User: The target is citrate lyase holo-[acyl-carrier protein] synthase from Desulfosporosinus: MMKECTADELLAAREQRAVLIEQLLKRYNTPLLGMRVNYPGLKKTNTITVAMINEMSPVICTILSDKVRETLFTQGADGPAFYVAVDEGVWALKTLAIKIEEGHSLGRCLDLDVYNRSGSSISRQELGFSKRKCYLCEDYAHHCVRARRHSESEVIEYIEERFRKYR

My starting nanobody is: QVQLVESGGALVQPGGSLRLSCAASGFTLRFYNMYWYRQAPGKEREWVAYINNAGTRTSYEDSVKGRFTISRDDARNTVYLQMNSLKPEDTAVYYCAKLTVTLDGWLYDSWGQGTQVTVSS

Predicted structure:
């Protein structure tokens, strides 16, 4: 087996996400943008989620441009993720994250979380945005999840179709 | 297409120096952590060096520490490996890599031929 060879391996250790976030926030004293694929079920590391993270991370970084400080890819129980320390105001960064989630063709398949300097996540409601909408209907996502209105396979099919069209 | 093209390998005597280059195309280098690997004949590929996207953190495999230096020039989309005090055991094909997330914890985007470094008297 090839030796894993970087600080990324240590930072990507399962259940070390909180440590990673803390280190990035301390190093740059900036907010942090985290990206994960909003994929249902327990098998969150798969060909679709991996490809989405790898293909959307440069899109995010291009949008952020000169404001990108440090980037990091992680893998763990919650699937693959991408983090970037961003030289931007936390509210401006959260506004941007929401606009990407709502406007990009893959945005509805992504969770773009923004953490302030203290490590707390920023909600959409704190900026006056509506709660996140469901993939498959016009209701809010949390209502659909709690009511179990859509099967795991329906959500997966939506994500797969969306990604196929993007590519 | 994502491409990584290694160059600068040569035949050198023990104690000599070489500088390897890795020219990246098809992606913006400055967003990615970058790696050098090497593979000697009949052996498994092994990690050599790492540099983060910001260029502020580096690390090295123990046998090359103090002799090799990884660096980056993001304006030229190029990563370098300066190799000093070369030894016969450094003889290998050297590859650079862009590592992201994978199904098995490893993704290697370099598909070039690598660059041969041979250290012999």
């Amino acid at each position: 087996m090839m030796k894993e060879c970087t600080a990324d391996e240590l930072l990507a250790a399962r259940e070390q996400r909180a440590v990673l976030i803390e280190q990035l926030l301390k190093r740059y004293n900036t907010p942090l943008l985290g990206m994960r694929v909003n994929y249902p079920g327990l098998k969150k590391t798969n060909t679709i989620t991996v490809a989405m993270i790898n293909e959307m991370s440069p899109v995010i970084c291009t949008i952020l441009s000169d404001k990108v400080r440090e980037t990091l890819f992680t893998q763990g129980a919650d699937g693959p993720a991408f983090y970037v320390a961003v030289d931007e105001g936390v509210w401006a960064l959260k506004t941007l994250a929401i606009k990407i989630e709502e406007g990009h063709s893959l945005g509805r398949c992504l969770d773009l979380d923004v953490y302030n300097r203290s490590g707390s996540s920023i909600s959409r409601q704190e900026l006056g945005f509506s709660k996140r909408k469901c993939y498959l209907c016009e209701d809010y996502a949390h209502h659909c999840v709690r009511a179990r209105r859509h099967s795991e396979s329906e959500v997966i099919e939506y994500i797969e179709e969306r990604f196929r069209k993007y590519r | 297409q994502v491409q990584l093209v290694e160059s600068g390998g040569a035949l050198v005597q023990p104690g000599g120096s070489l500088r390897l280059s890795c020219a990246a195309s098809g992606f913006t280098l400055r967003f990615y952590n970058m790696y050098w690997y090497r593979q000697a004949p009949g052996k498994e590929r092994e990690w050599v060096a790492y540099i983060n996207n910001a260029g502020t953190r580096t690390s090295y495999e123990d046998s090359v520490k103090g002799r090799f230096t990884i660096s980056r020039d993001d304006a030229r989309n190029t990563v370098y490996l300066q190799m000093n005090s070369l030894k016969p055991e450094d003889t290998a094909v050297y590859y650079c890599a862009k590592l992201t997330v994978t199904l098995d914890g490893w993704l290697y985007d370099s598909w070039g031929q690598g660059t041969q470094v041979t250290v012999s008297s």

Where is the site?

Reply: It centers on the target's helix around Asn54 and strand from Arg69 to Gln75. All structures and binding outcomes here are predicted by computation, not measured. Numbering runs sequentially along each chain, without an antibody scheme. Swapped residues are the binder's, and those they touch are the target's.

User: What does leucine 99 to aspartate do?

Reply: Leu99, in CDR3, grazes Phe73. The modelled interface improves, making this the best design so far. The binder shifts, and Asp99 rests against Phe73 and forms a salt bridge with Arg14, a charge pairing that probably helps.

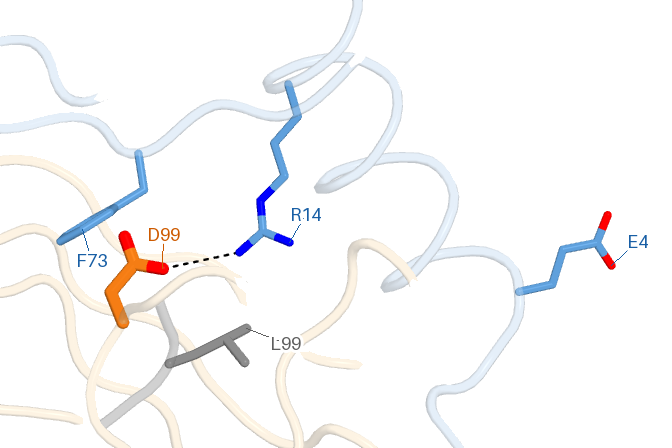
Leucine 99 (gray) to aspartate (orange), with target Glu4, Arg14 and Phe73 (blue). These views use one predicted model apiece and draw its polar contacts as dashes; only those that persist from model to model count as bonds in the text.

User: Building each time on the best design so far, what about asparagine 53 to histidine?

Reply: Asn53, in CDR2, hydrogen-bonds to the backbone of Arg69 and Thr71. The swap is predicted to weaken binding greatly. No reliable pose emerges; the bulkier ring probably cannot reproduce those bonds.

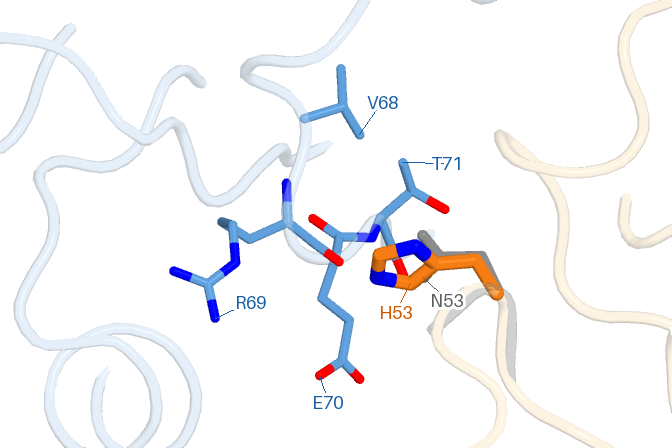
Asparagine 53 to histidine, overlaid on the earlier pose, with target Val68 through Thr71.

User: Asparagine 33 to proline?

Reply: Asn33, in CDR1, brushes Thr71. Predicted binding is essentially unchanged, so the swap is set aside. Proline also just brushes Thr71, and contacts gained in a shifted pose, including binder Tyr32 with Ser57, bring no clear benefit.

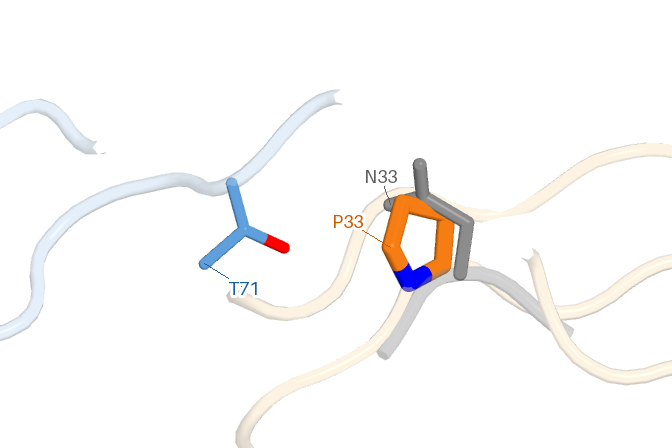
Asparagine 33 to proline, beside target Thr71.

User: Asparagine 53 to histidine, aspartate 99 to leucine and valine 101 to threonine together?

Reply: Asn53 holds the strand, Asp99 pairs with Arg14, and CDR3's Val101 nestles among Val50, Ile53, Phe73 and Pro80. This mutant is far less likely to bind, by the model. It has no dependable pose, and His53 alone could explain that.

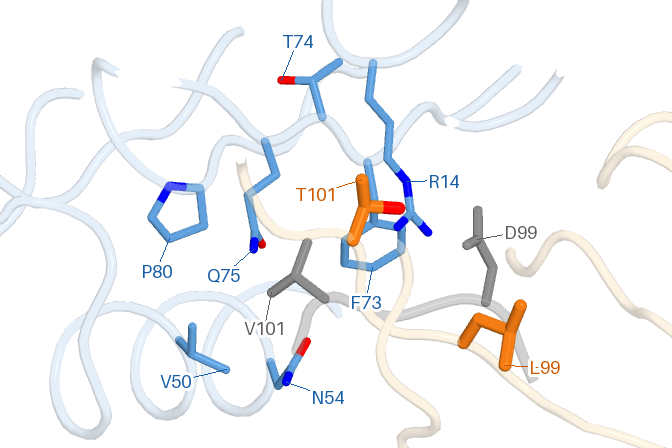
Valine 101 to threonine and aspartate 99 to leucine, overlaid on the earlier pose, with target Arg14, Val50 and Phe73.

User: Tyrosine 35 to isoleucine, alanine 54 to valine and aspartate 104 to glutamate?

Reply: CDR1's Tyr35 leans on Leu10, CDR2's Ala54 skims Tyr28 and Arg69, and CDR3's Asp104 grazes Gln75. The modelled interface deteriorates sharply. Without a trustworthy pose, no single swap can be blamed.

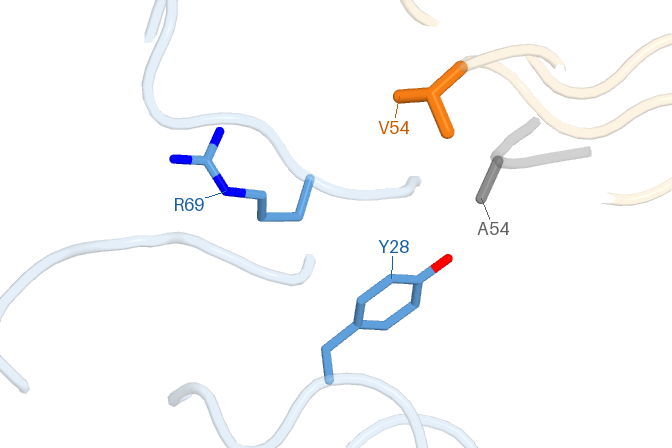
Alanine 54 to valine, near target Tyr28 and Arg69.

User: Asparagine 33 to proline, valine 101 to alanine and tyrosine 108 to proline?

Reply: Asn33 brushes Thr71, Val101 occupies its hydrophobic patch, and CDR3's Tyr108 has no lasting contact. This is expected to be a stronger binder and becomes the best design so far. Ala101 keeps Val50, Ile53 and a backbone hydrogen bond to Asn54, but leaves Phe73 and Pro80. As the pose shifts, binder Tyr32 gains a hydrogen bond to Ser57 and binder Thr100 loses one to Asn54. The prolines may stiffen the loops, though no swap earns individual credit.

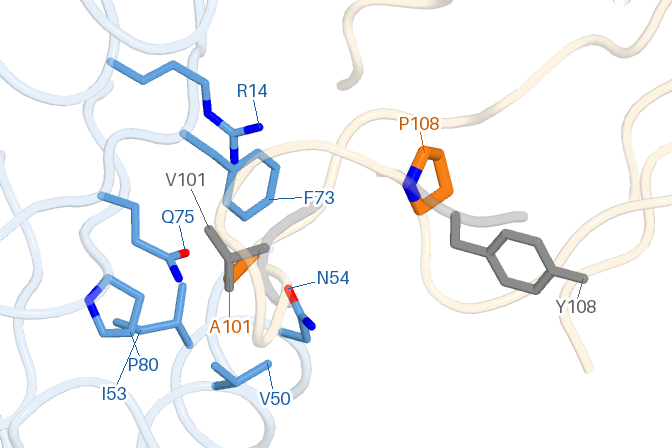
Valine 101 to alanine and tyrosine 108 to proline, with target Val50, Ile53 and Asn54.

User: Glycine 105 to isoleucine?

Reply: Gly105, in CDR3, lightly touches Gln75. A much weaker binder is expected. Ile105 finds no stable partner, and the shifted binder loses contacts with Ser57 and Thr6. The loop may need glycine's flexibility.

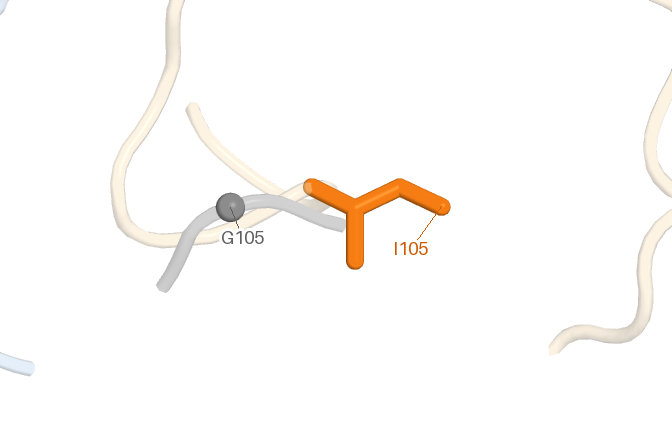
Glycine 105 to isoleucine, with the old binder overlaid on the new pose.

User: Arginine 57 to tryptophan?

Reply: Arg57, in CDR2, forms a salt bridge with Glu70 and lies against the like-charged Arg27. By the model, binding becomes far less likely. No convincing pose appears, suggesting that the bridge outweighs any repulsion or that tryptophan is too bulky.

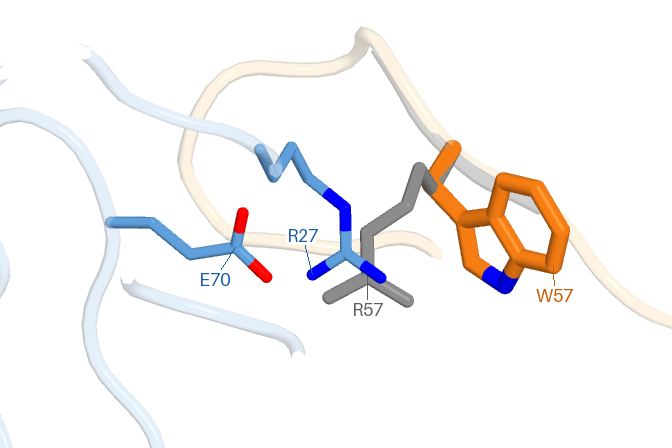
Arginine 57 to tryptophan, overlaid on the earlier pose, with target Arg27 and Glu70.

User: Aspartate 99 to isoleucine with leucine 103 to isoleucine?

Reply: Asp99 contacts Arg14 and Phe73, while CDR3's Leu103 touches Asn46. The pair is predicted to strengthen binding and is carried forward. Ile99 keeps Phe73 without the salt bridge; Ile103 adds Thr47 and a backbone hydrogen bond to Gln75. The pose shifts, bringing binder Pro33 onto Phe73 and binder Trp106 onto Ile53, which Ala101 releases. The new packing plausibly outweighs the losses, but neither swap is isolated.

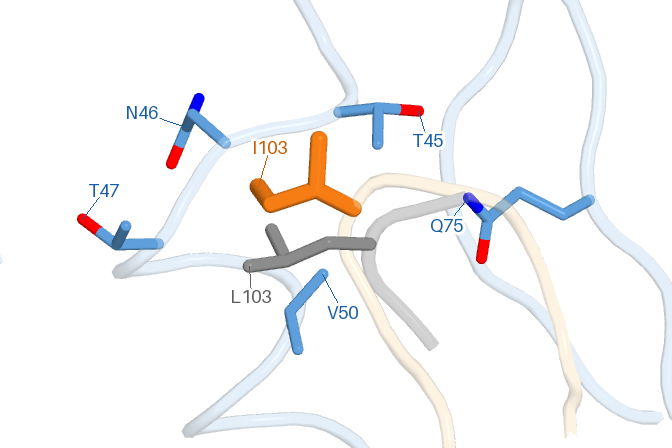
Leucine 103 to isoleucine, with target Asn46, Thr47 and Gln75.

User: Threonine 100 to leucine with isoleucine 103 to leucine?

Reply: CDR3's Thr100 skims Asn54, and Ile103 meets Asn46, Thr47 and Gln75. The modelled interface holds level, so neither swap is kept. Leu100 settles against Asn54 while Leu103 loses the Gln75 bond, perhaps an even trade.

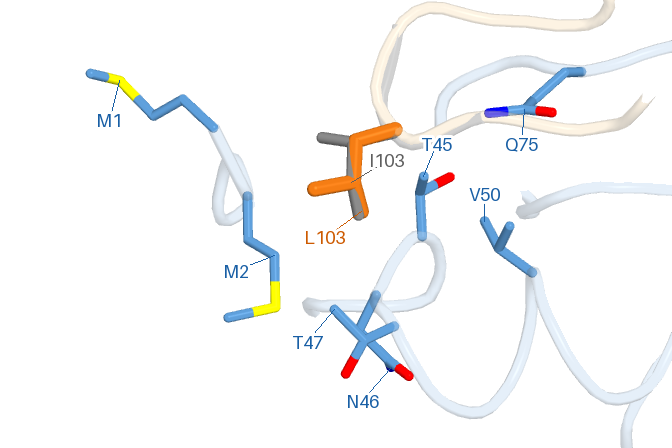
Isoleucine 103 to leucine, with target Asn46, Thr47 and Gln75.

User: Tyrosine 35 to valine?

Reply: Tyr35 now rests on Asp8. The modelled interface deteriorates. Valine makes no lasting contact, probably being too short. Packing against target Arg27, Thr62 and Phe73 also diminishes, despite new hydrogen bonds to Gln23 and Glu70.

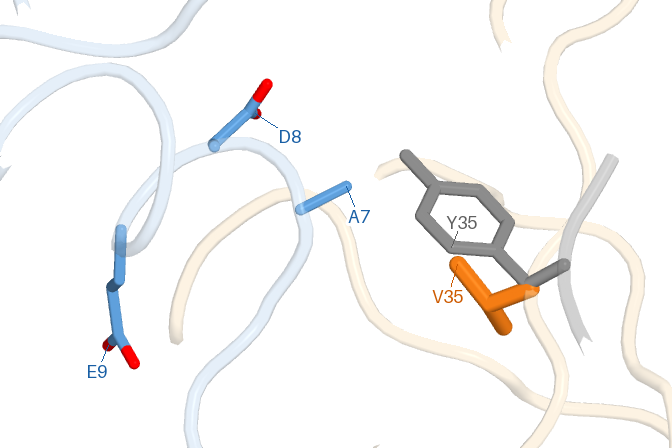
Tyrosine 35 to valine, near target Ala7, Asp8 and Glu9.

User: Arginine 30 to valine with tyrosine 35 to lysine?

Reply: CDR1's Arg30 hydrogen-bonds to Ser65's backbone, and Tyr35 touches Asp8. These swaps are predicted to weaken binding severely. The pose is uncertain, and losing either contact could contribute.

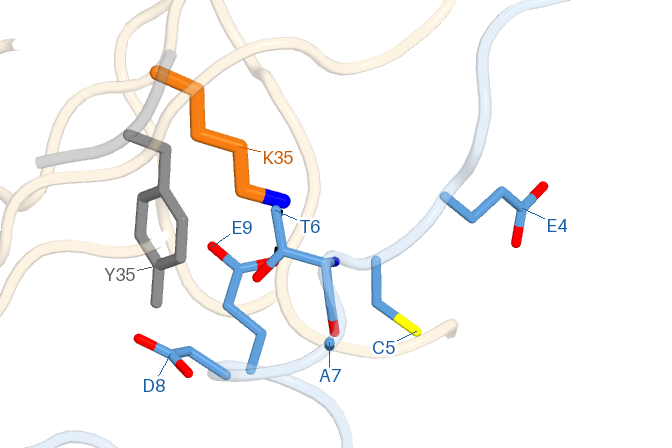
Tyrosine 35 to lysine, with target Glu4 through Glu9.

User: Arginine 30 to glutamine with tyrosine 32 to serine?

Reply: Arg30 reaches Ser65, and its CDR1 neighbor Tyr32 lies against Phe73. This mutant is expected to be a far weaker binder. Neither replacement holds a contact, and binder Phe31 loses Thr62. Both side chains probably lack the reach.

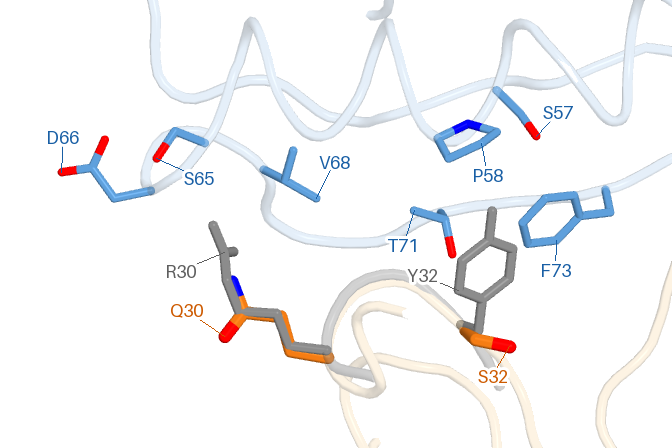
Arginine 30 to glutamine and tyrosine 32 to serine, with target Ser65 and Phe73.

User: Phenylalanine 31 to valine, alanine 101 to isoleucine and isoleucine 103 to lysine?

Reply: CDR1's Phe31 covers Cys61, Thr62 and Val68, Ala101's backbone bonds to Asn54, and Ile103 sits against Asn46 and Thr47. The model makes binding much less likely. It offers no reliable pose; lost aromatic packing, crowding or a misplaced charge might each be responsible.

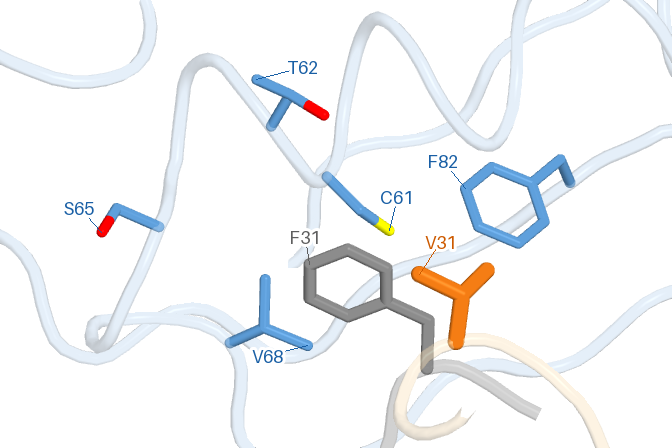
Phenylalanine 31 to valine, with target Cys61, Thr62 and Val68.

User: Threonine 100 to glutamate with tryptophan 106 to aspartate?

Reply: Thr100 grazes Asn54, while CDR3's Trp106 spans Ile53, Phe73 and Thr74 and hydrogen-bonds to Thr74's backbone. A weaker binder is expected. In a shifted pose, Glu100 meets Asn54 and Phe73, but Asp106 has no steady partner. Losing the large ring probably outweighs the gains.

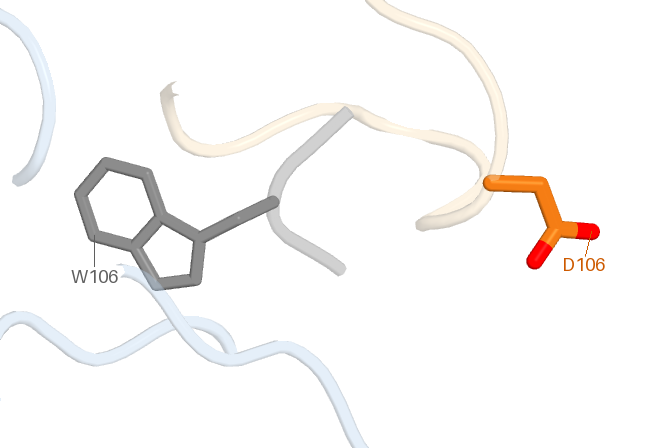
Tryptophan 106 to aspartate, with the old binder overlaid on the new pose.

User: Arginine 30 to glutamate with proline 108 to alanine?

Reply: Arg30 bonds to Ser65's backbone, and Pro108 has no regular partner. The modelled interface deteriorates greatly. Neither new residue engages the target, although binder Thr100 gains a hydrogen bond to Asn54. Glutamate cannot donate arginine's hydrogen bond and may repel target Asp66, but losing proline could matter too.

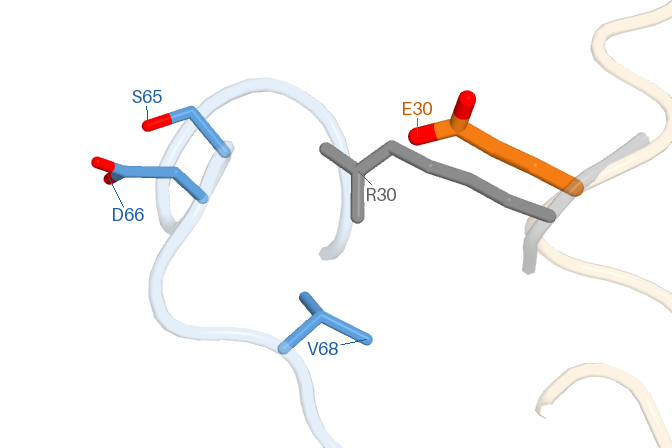
Arginine 30 to glutamate, near target Ser65, Asp66 and Val68.

User: Which design is best overall?

Reply: The mutant carrying Pro33, Ile99, Ala101, Ile103 and Pro108 is expected to be a much stronger binder than the start: QVQLVESGGALVQPGGSLRLSCAASGFTLRFYPMYWYRQAPGKEREWVAYINNAGTRTSYEDSVKGRFTISRDDARNTVYLQMNSLKPEDTAVYYCAKITATIDGWLPDSWGQGTQVTVSS

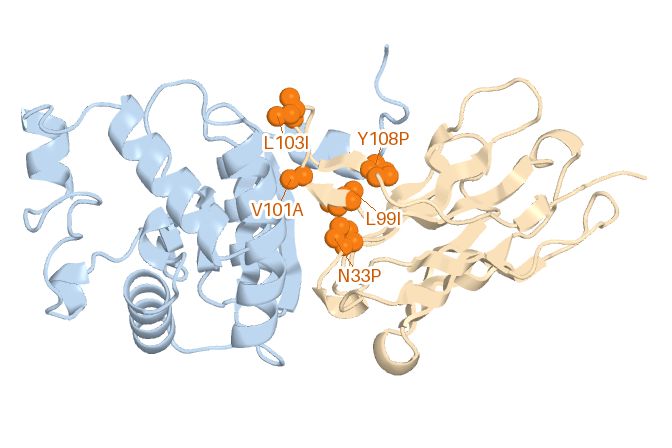
The final complex, with the target pale blue, the binder pale orange and changed side chains as orange spheres.

User: What does this target want from a binder?

Reply: The predictions favor surrounding target Phe73 with aromatic and nonpolar side chains, here the binder's Tyr32, Pro33, Ile99 and Trp106. They also favor aromatic Phe31 against Cys61, Thr62 and Val68, a long Tyr35 reaching Asp8, and an aliphatic residue at binder position 103 against Asn46 and Thr47.

The binder's preferred polar anchors are compact Asn53 on the strand backbone, Arg57 paired with Glu70, and probably Arg30 reaching Ser65, though Arg30 is never swapped alone. The backbone of binder residues 101 to 103 adds hydrogen bonds to Asn54 and Gln75.

The predictions argue against bulky replacements at binder positions 53, 57 and 105, shrinking the contacting aromatics, and removing either arginine's positive charge.